Side-chain changes in a nanobody against a C_GCAxxG_C_C family protein

This site on a C_GCAxxG_C_C family protein from Eubacteriales poses a mixed chemical problem: aromatic and aliphatic side chains, largely on helices, lie among charged groups and polar loops. A binder must cover the nonpolar surface while compensating polar groups for the water it displaces. All structures and outcomes here are computed predictions, not experimental measurements.

Target sequence: MLKDVAKKYYLNGYNCAEAMLYAGDEYYQLGLDKSIFKVMAGFGGGVNTEDLCGVVSGSVALLGVLFVEKNAYGSEHIKELTKEFIEAFKKTKGSMNCKELKDQYRDEKEKCSCVVESGAAVLEEIIKGFQKTKETTM

Starting nanobody (VHH): QVQLQESGGGLVQPGGSLRLSCAASGSNLRRYVRGWYRQAPGKQRELVAAIDLGGDTEYADSVKGRFTISRDNAKNTVYLQMNSLKPEDTAVYYCTALKLATRKEYWGQGTQVTVSS

Backbone model:
Amino acid sequence: MLKDVAKKYYLNGYNCAEAMLYAGDEYYQLGLDKSIFKVMAGFGGGVNTEDLCGVVSGSVALLGVLFVEKNAYGSEHIKELTKEFIEAFKKTKGSMNCKELKDQYRDEKEKCSCVVESGAAVLEEIIKGFQKTKETTM
Amino acid sequence: QVQLQESGGGLVQPGGSLRLSCAASGSNLRRYVRGWYRQAPGKQRELVAAIDLGGDTEYADSVKGRFTISRDNAKNTVYLQMNSLKPEDTAVYYCTALKLATRKEYWGQGTQVTVSS
């Protein structure tokens, strides 16, 4: 499951934004160039200001990797999927703010791993749902 | 341009096995949902099996336990292992690829599978 891979990276020296993108690369076998992961380094710690949660920024980055072809405006689904993720994440965790999430969920031993797992689970469910079409037999 | 080529079809006796292959060219298909559909004469085309980017699989109820889909991203190829074949499995089998980002579908030309004494 994506959540297990994301937790693995998060607990092994990566911030939550990095963990989301590394997990997506491994889980979906994307073969991403190593330089792309450096882009995520500054998004941890809520952009280092305890603002936007790194699970959110990392998840949105992974959606960009999967659903943007040429650019954002030429990509039909990226806006809808990003909005869907944000709405589901807020419903599940109650906030996108790093400080608020830390105050509610941070564990001394496992840090914010439950936020990472929840975000990864929401994200995987959205991606899985998008891979199922009306032509897929249930 | 993505092109899909099926191989491995043919005539087989009931209870036999076949392995279909679908090689892709023109693009790396790592970011595609891969699948197999079939169409028997006079019937609607139906999904047989699909495998997504995460490796999750789906099967038609009529083939569960007998057919197995797998993918080899390094070879840009998807397989359908068909065991315990029945006359009702007789159809043209089509390999498919659904591009995740756009939901655009690509189809092979089809390969005939005939299960008959």
């Amino acid at each position: 499951m994506l959540k297990d891979v994301a937790k693995k990276y998060y607990l092994n020296g990566y911030n939550c934004a990095e963990a989301m993108l590394y997990a997506g690369d491994e889980y979906y076998q994307l073969g991403l160039d190593k330089s792309i992961f450096k882009v995520m380094a500054g998004f941890g710690g809520g952009v280092n200001t305890e603002d936007l949660c790194g699970v959110v920024s990392g998840s949105v980055a992974l959606l960009g990797v999967l659903f943007v072809e040429k650019n954002a405006y030429g990509s039909e689904h990226i806006k809808e999927l990003t909005k869907e993720f944000i709405e589901a994440f807020k419903k599940t965790k109650g906030s996108m703010n790093c400080k608020e999430l830390k105050d509610q969920y941070r564990d001394e031993k496992e840090k914010c791993s439950c936020v990472v797992e929840s975000g990864a689970a929401v994200l995987e469910e959205i991606i899985k749902g998008f891979q199922k079409t009306k032509e897929t037999t249930m | 341009q993505v092109q899909l080529q099926e191989s491995g079809g043919g005539l087989v006796q009931p209870g036999g096995s076949l392995r279909l292959s679908c090689a892709a060219s023109g693009s790396n298909l790592r970011r595609y949902v891969r699948g197999w559909y079939r169409q028997a004469p006079g019937k609607q085309r139906e999904l047989v099996a699909a495998i997504d980017l995460g490796g999750d699989t789906e099967y038609a109820d009529s083939v569960k336990g007998r057919f197995t889909i797998s993918r080899d991203n390094a070879k840009n190829t998807v397989y359908l292992q068909m065991n315990s074949l029945k006359p009702e499995d007789t159809a043209v089998y089509y390999c498919t690829a659904l591009k995740l980002a756009t939901r655009k579908e690509y189809w092979g030309q089809g390969t005939q599978v005939t299960v008959s004494s």

Numbering is sequential along each chain, not by an antibody scheme. Initially, binder Leu53 in CDR2 and Leu100 in CDR3 both meet target Gln131, while binder Asp56 and Lys99 form salt bridges with target Lys128 and Glu69, respectively. Each mutant is made from, and compared with, the best binder so far, called the working design.

Mutant 1. With Gly54Phe and Leu100Phe, predicted affinity falls sharply. Binder Gly54 in CDR2 originally grazes target Tyr27 and Tyr28, while Leu100 rests against target Leu66, Phe67, Phe130 and Gln131. The mutant cannot be placed reliably. Added bulk may be responsible, but the two effects cannot be separated.

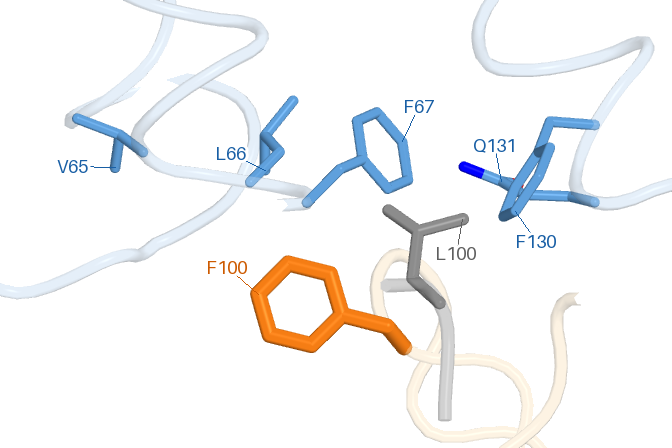
Leu100Phe is shown with target Leu66, Phe67, Phe130 and Gln131 (old side chain gray, new orange, target residues blue). Here and below, any dashes link polar atoms that lie close in one sampled model; the text goes by what most predictions agree on, which may be fewer bonds.

Mutant 2. Once Leu53Thr is introduced, the binder is predicted to bind far more loosely. Leucine lies against target Tyr28 and Gln131, and its backbone hydrogen-bonds to Gln131. Threonine yields no dependable complex; being shorter and more polar, it may cover this surface poorly.

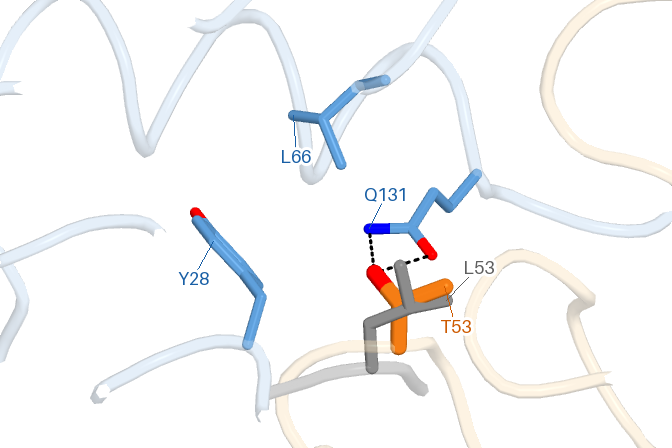
Leu53Thr is shown with target Tyr28, Leu66 and Gln131.

Mutant 3. For Arg31Lys with Gly54Phe, the prediction is greatly weakened binding. Binder Arg31 in CDR1 contacts target Leu30 and hydrogen-bonds to the backbone of target Val65; the mutant's contacts are unresolved. Phenylalanine may crowd target Tyr27 and Tyr28, although losing arginine's reach could also contribute.

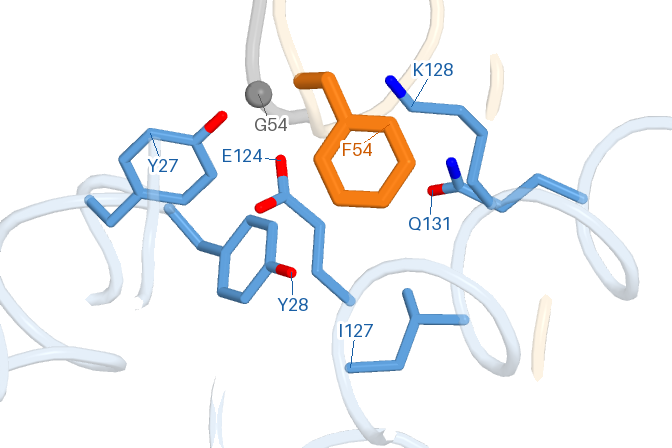
Gly54Phe is shown with target Tyr27, Tyr28, Ile127 and Lys128.

Mutant 4. Leu98Pro greatly decreases computed affinity. This CDR3 leucine only brushes target Gln131 and Thr133, yet its replacement leaves no reliable binding geometry. Such light contact hardly explains the loss, so proline may instead distort the loop's backbone.

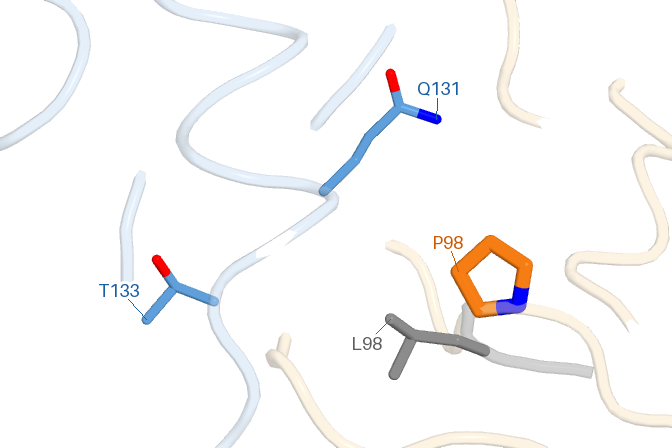
Leu98Pro is shown with target Gln131 and Thr133.

Mutant 5. With Leu53Phe, the binder is expected to hold the target much more loosely. Leucine's fit against target Tyr28 and Gln131 gives way to an uncertain arrangement. Phenylalanine is also hydrophobic, which suggests that shape matters here too.

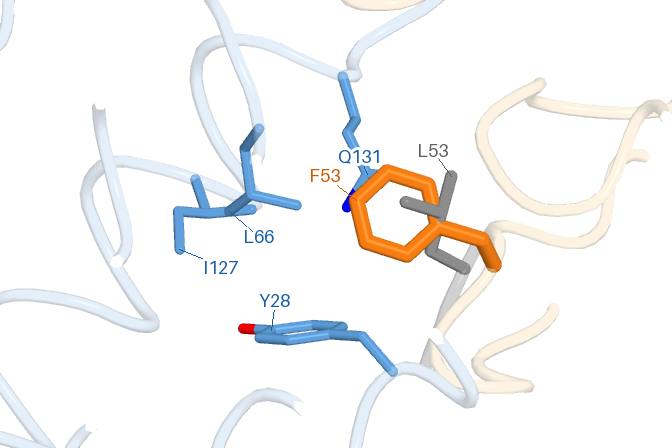
Leu53Phe is shown with target Tyr28, Leu66, Ile127 and Gln131.

Mutant 6. For Thr102His, modelled binding weakens. The CDR3 threonine sits against target Glu69, whereas histidine cannot be positioned with confidence. Its larger ring may fit poorly beside this target loop.

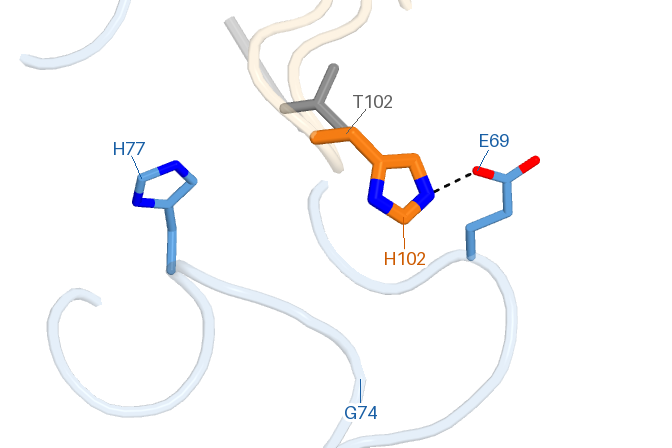
Thr102His is shown with target Glu69, Gly74 and His77.

Mutant 7. Ala101Pro lowers predicted affinity. In CDR3, proline keeps alanine's contacts with target Phe67 and Glu69 and adds Phe130, while binder Asp56 settles against target Lys128. However, binder Leu100, Thr102 and Arg103 lose their packing against target Leu66, Glu69 and Phe130, respectively. The rigid ring may displace its neighbours.

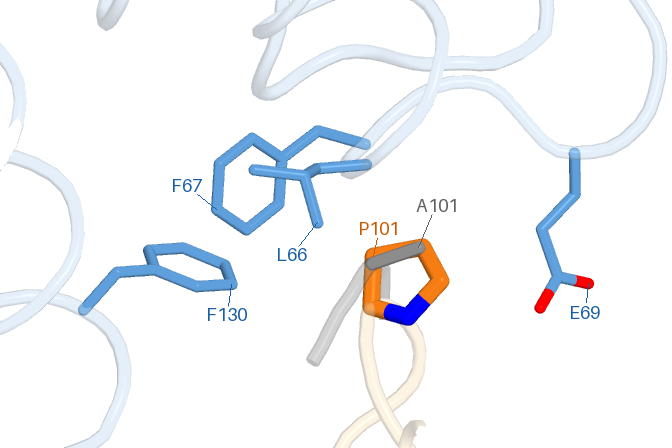
Ala101Pro is shown with target Leu66, Phe67, Glu69 and Phe130.

Mutant 8. Once Leu98Arg is introduced, the binder is predicted to bind more tightly. Where leucine skims the surface, arginine hydrogen-bonds to the backbone of target Gln131 and Lys132, probably because its long side chain carries donors to exposed carbonyls. Binder Arg30, Leu47 and Asp56 gain packing against target Gln29, Thr133 and Lys128, respectively, although binder Leu100 loses target Phe130. This mutant becomes the working design.

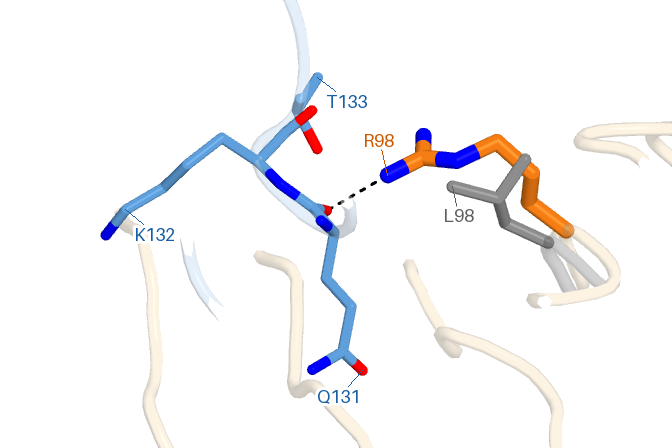
Leu98Arg is shown with target Gln131, Lys132 and Thr133.

Mutant 9. For Ala101Pro, now alongside Arg98, computed binding is much weaker. Alanine touches target Phe67 and Glu69, but the proline mutant has no trustworthy placement. Losses in both backgrounds suggest that this stretch of CDR3 tolerates proline's constraint poorly.

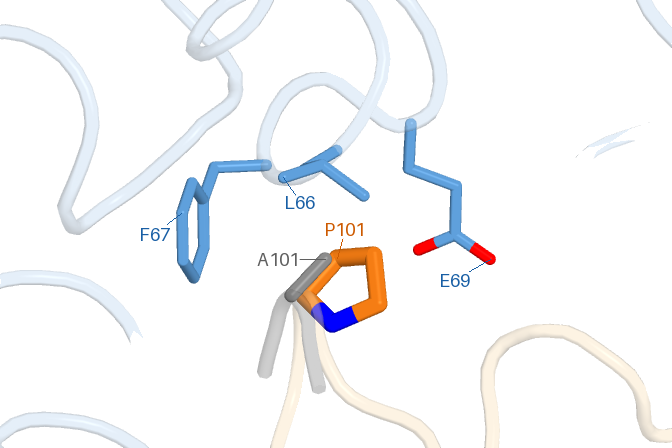
Ala101Pro is shown with target Leu66, Phe67 and Glu69.

Mutant 10. Leu100Phe decreases predicted affinity. Phenylalanine retains target Leu66, Phe67 and Gln131, reaches Tyr28 and Ile127, and adds a backbone hydrogen bond to Gln131. The binder shifts, however: its Gly54 backbone gains a hydrogen bond to target Gln29, but its Arg30, Val33 and Leu47 lose packing against target Gln29, Gln131 and Thr133, respectively. Accommodating the ring apparently costs more than it returns.

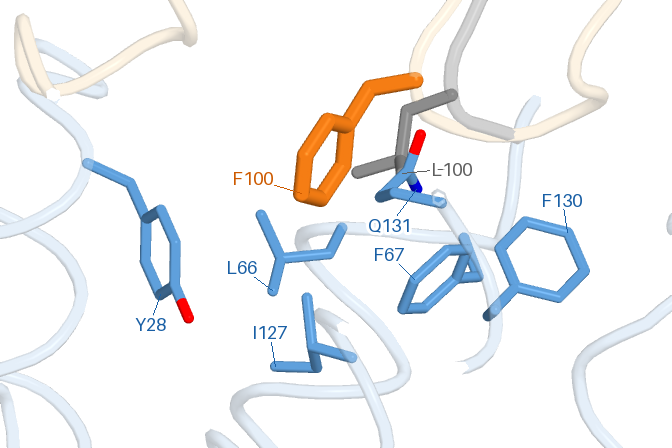
Leu100Phe is shown with target Tyr28, Leu66, Phe67, Ile127 and Gln131.

Mutant 11. With Leu53Asp, the binder is expected to bind far more loosely. No credible arrangement replaces leucine's contacts with target Tyr28 and Gln131. Burying a short, charged side chain against the aromatic ring is probably costly.

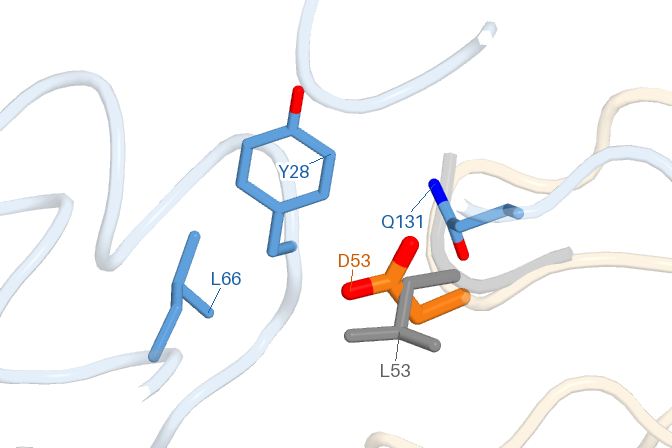
Leu53Asp, laid onto the earlier design's pose, is shown with target Tyr28, Leu66 and Gln131.

Mutant 12. For Leu100Phe with Thr102Ile, predicted binding weakens greatly. Beforehand, leucine contacts target Leu66, Phe67 and Gln131, and threonine contacts target Glu69; afterwards the interface is undefined. The loss exceeds that of Leu100Phe alone, suggesting that isoleucine adds a penalty, at least in this pairing.

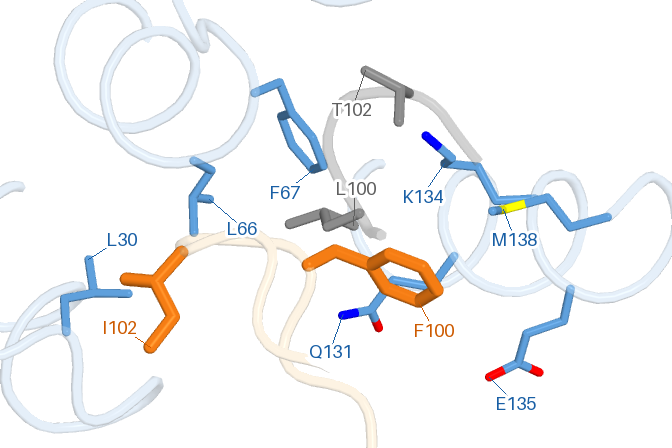
Leu100Phe and Thr102Ile are shown with target Leu66, Phe67, Gln131 and Lys134.

Mutant 13. Leu100Tyr sharply reduces modelled affinity. Leucine's seat against target Leu66, Phe67 and Gln131 has no reliable counterpart in the mutant. Tyrosine may combine phenylalanine's awkward bulk with the cost of burying a hydroxyl.

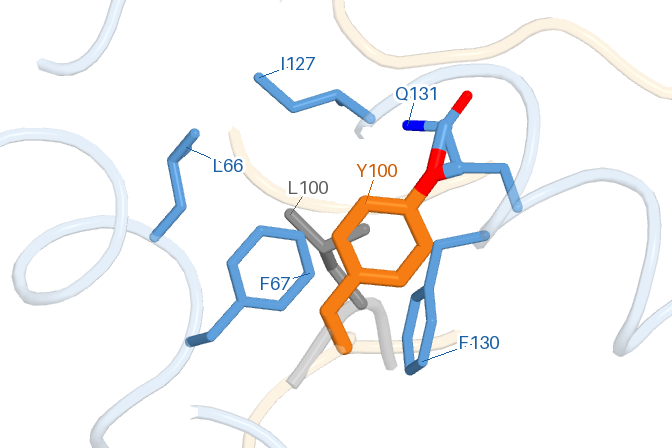
Leu100Tyr is shown with target Leu66, Phe67, Ile127 and Gln131.

Mutant 14. Once Leu100Trp is introduced, the binder is predicted to attach much more loosely. Tryptophan finds no convincing placement on the patch that leucine covers around target Leu66 and Phe67. Together, the aromatic replacements point to limited room.

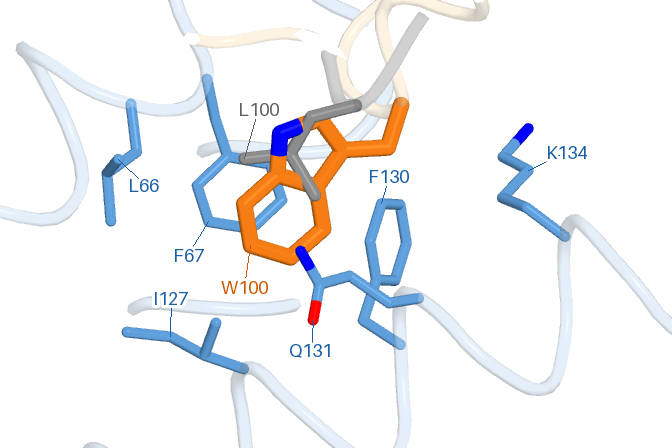
Leu100Trp is shown with target Leu66, Phe67, Phe130 and Gln131.

Mutant 15. For Gly54Ala with Arg103Gln, computed binding improves. Alanine's methyl nestles against target Tyr27 and Tyr28, which glycine scarcely reaches. In CDR3, glutamine preserves arginine's packing against target Phe130 and the hydrogen bond to that residue's backbone, while removing a positive charge near target Lys134. Elsewhere, the binder Leu53 backbone gains a hydrogen bond to target Gln29, binder Arg98 gains one to the Phe130 backbone, and binder Leu100 regains Phe130; binder Arg30 and Asp56 lose their added packing. Better filling and reduced repulsion are both plausible, but neither change is tested alone. Both enter the working design.

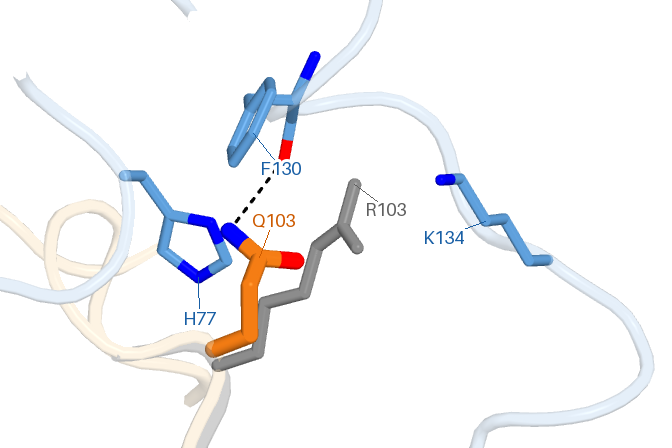
Arg103Gln is shown with target His77, Phe130 and Lys134.

Mutant 16. Lys99Arg leaves predicted affinity about the same. This CDR3 position keeps its salt bridge to target Glu69 but loses lysine's packing there, suggesting that the charge matters more. The working design retains lysine.

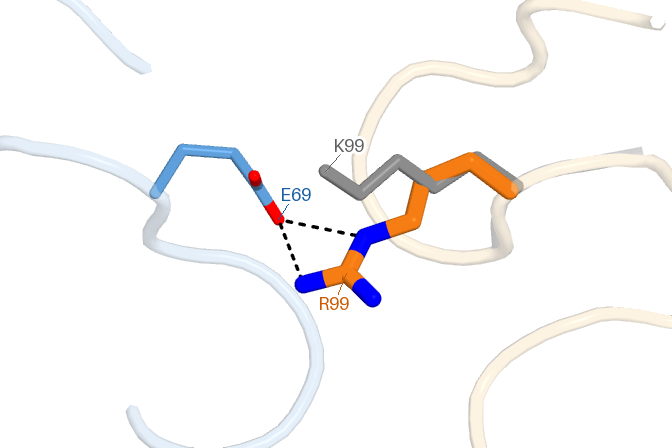
Lys99Arg is shown with target Glu69.

Mutant 17. With Leu53Tyr, the binder is expected to bind far more loosely. Leucine fits against target Tyr28 and Gln131, with its backbone hydrogen-bonded to target Gln29 and Gln131. The mutant's geometry is uncertain, but tyrosine, like phenylalanine, is probably too bulky.

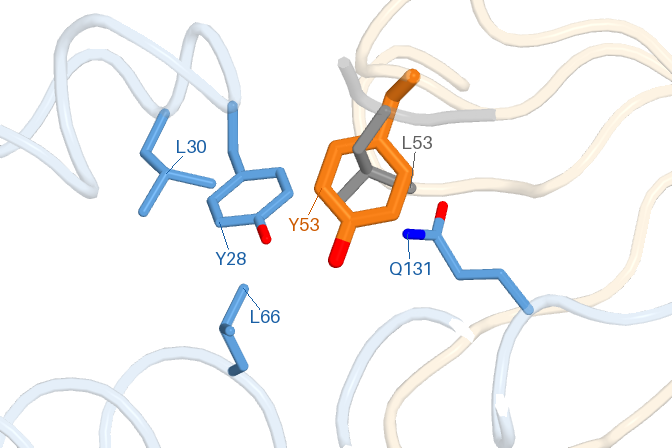
Leu53Tyr is shown with target Tyr28, Leu30, Leu66 and Gln131.

The best design overall is mutant 15, carrying Gly54Ala, Leu98Arg and Arg103Gln. Its predicted binding is far better than that of the starting nanobody, and its interface is modelled with moderate confidence.

Final sequence: QVQLQESGGGLVQPGGSLRLSCAASGSNLRRYVRGWYRQAPGKQRELVAAIDLAGDTEYADSVKGRFTISRDNAKNTVYLQMNSLKPEDTAVYYCTARKLATQKEYWGQGTQVTVSS

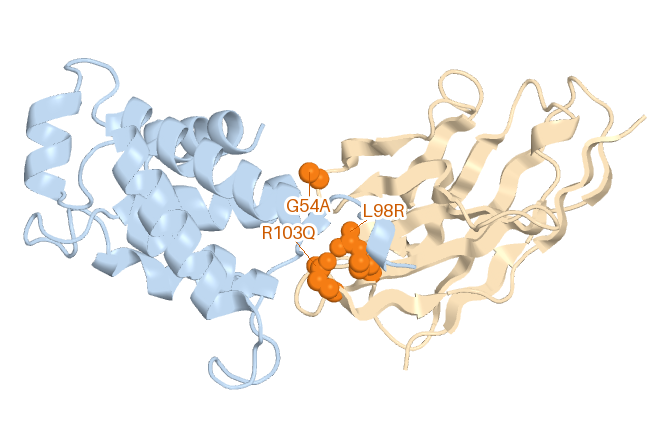
The final complex is shown with the target pale blue, the binder pale orange and side chains that differ from the start as orange spheres.

Against this target, the predictions favor leucine at binder positions 53 and 100, the first against target Tyr28 and Gln131, the second against target Leu66, Phe67, Phe130 and Gln131. Around this core, they favor arginine at binder position 98 to hydrogen-bond to the target backbone from Phe130 to Lys132, and either lysine or arginine at 99 to pair with target Glu69. A small alanine at 54, facing the target tyrosines, and a neutral glutamine at 103, near target Lys134, are favored as a pair.

The predictions disfavor aromatic rings at binder positions 53 and 100, short polar or acidic residues at 53, proline at 98 or 101, and histidine at 102. Phenylalanine at 54, lysine at 31 and isoleucine at 102 also warrant caution, although each appears only alongside another change.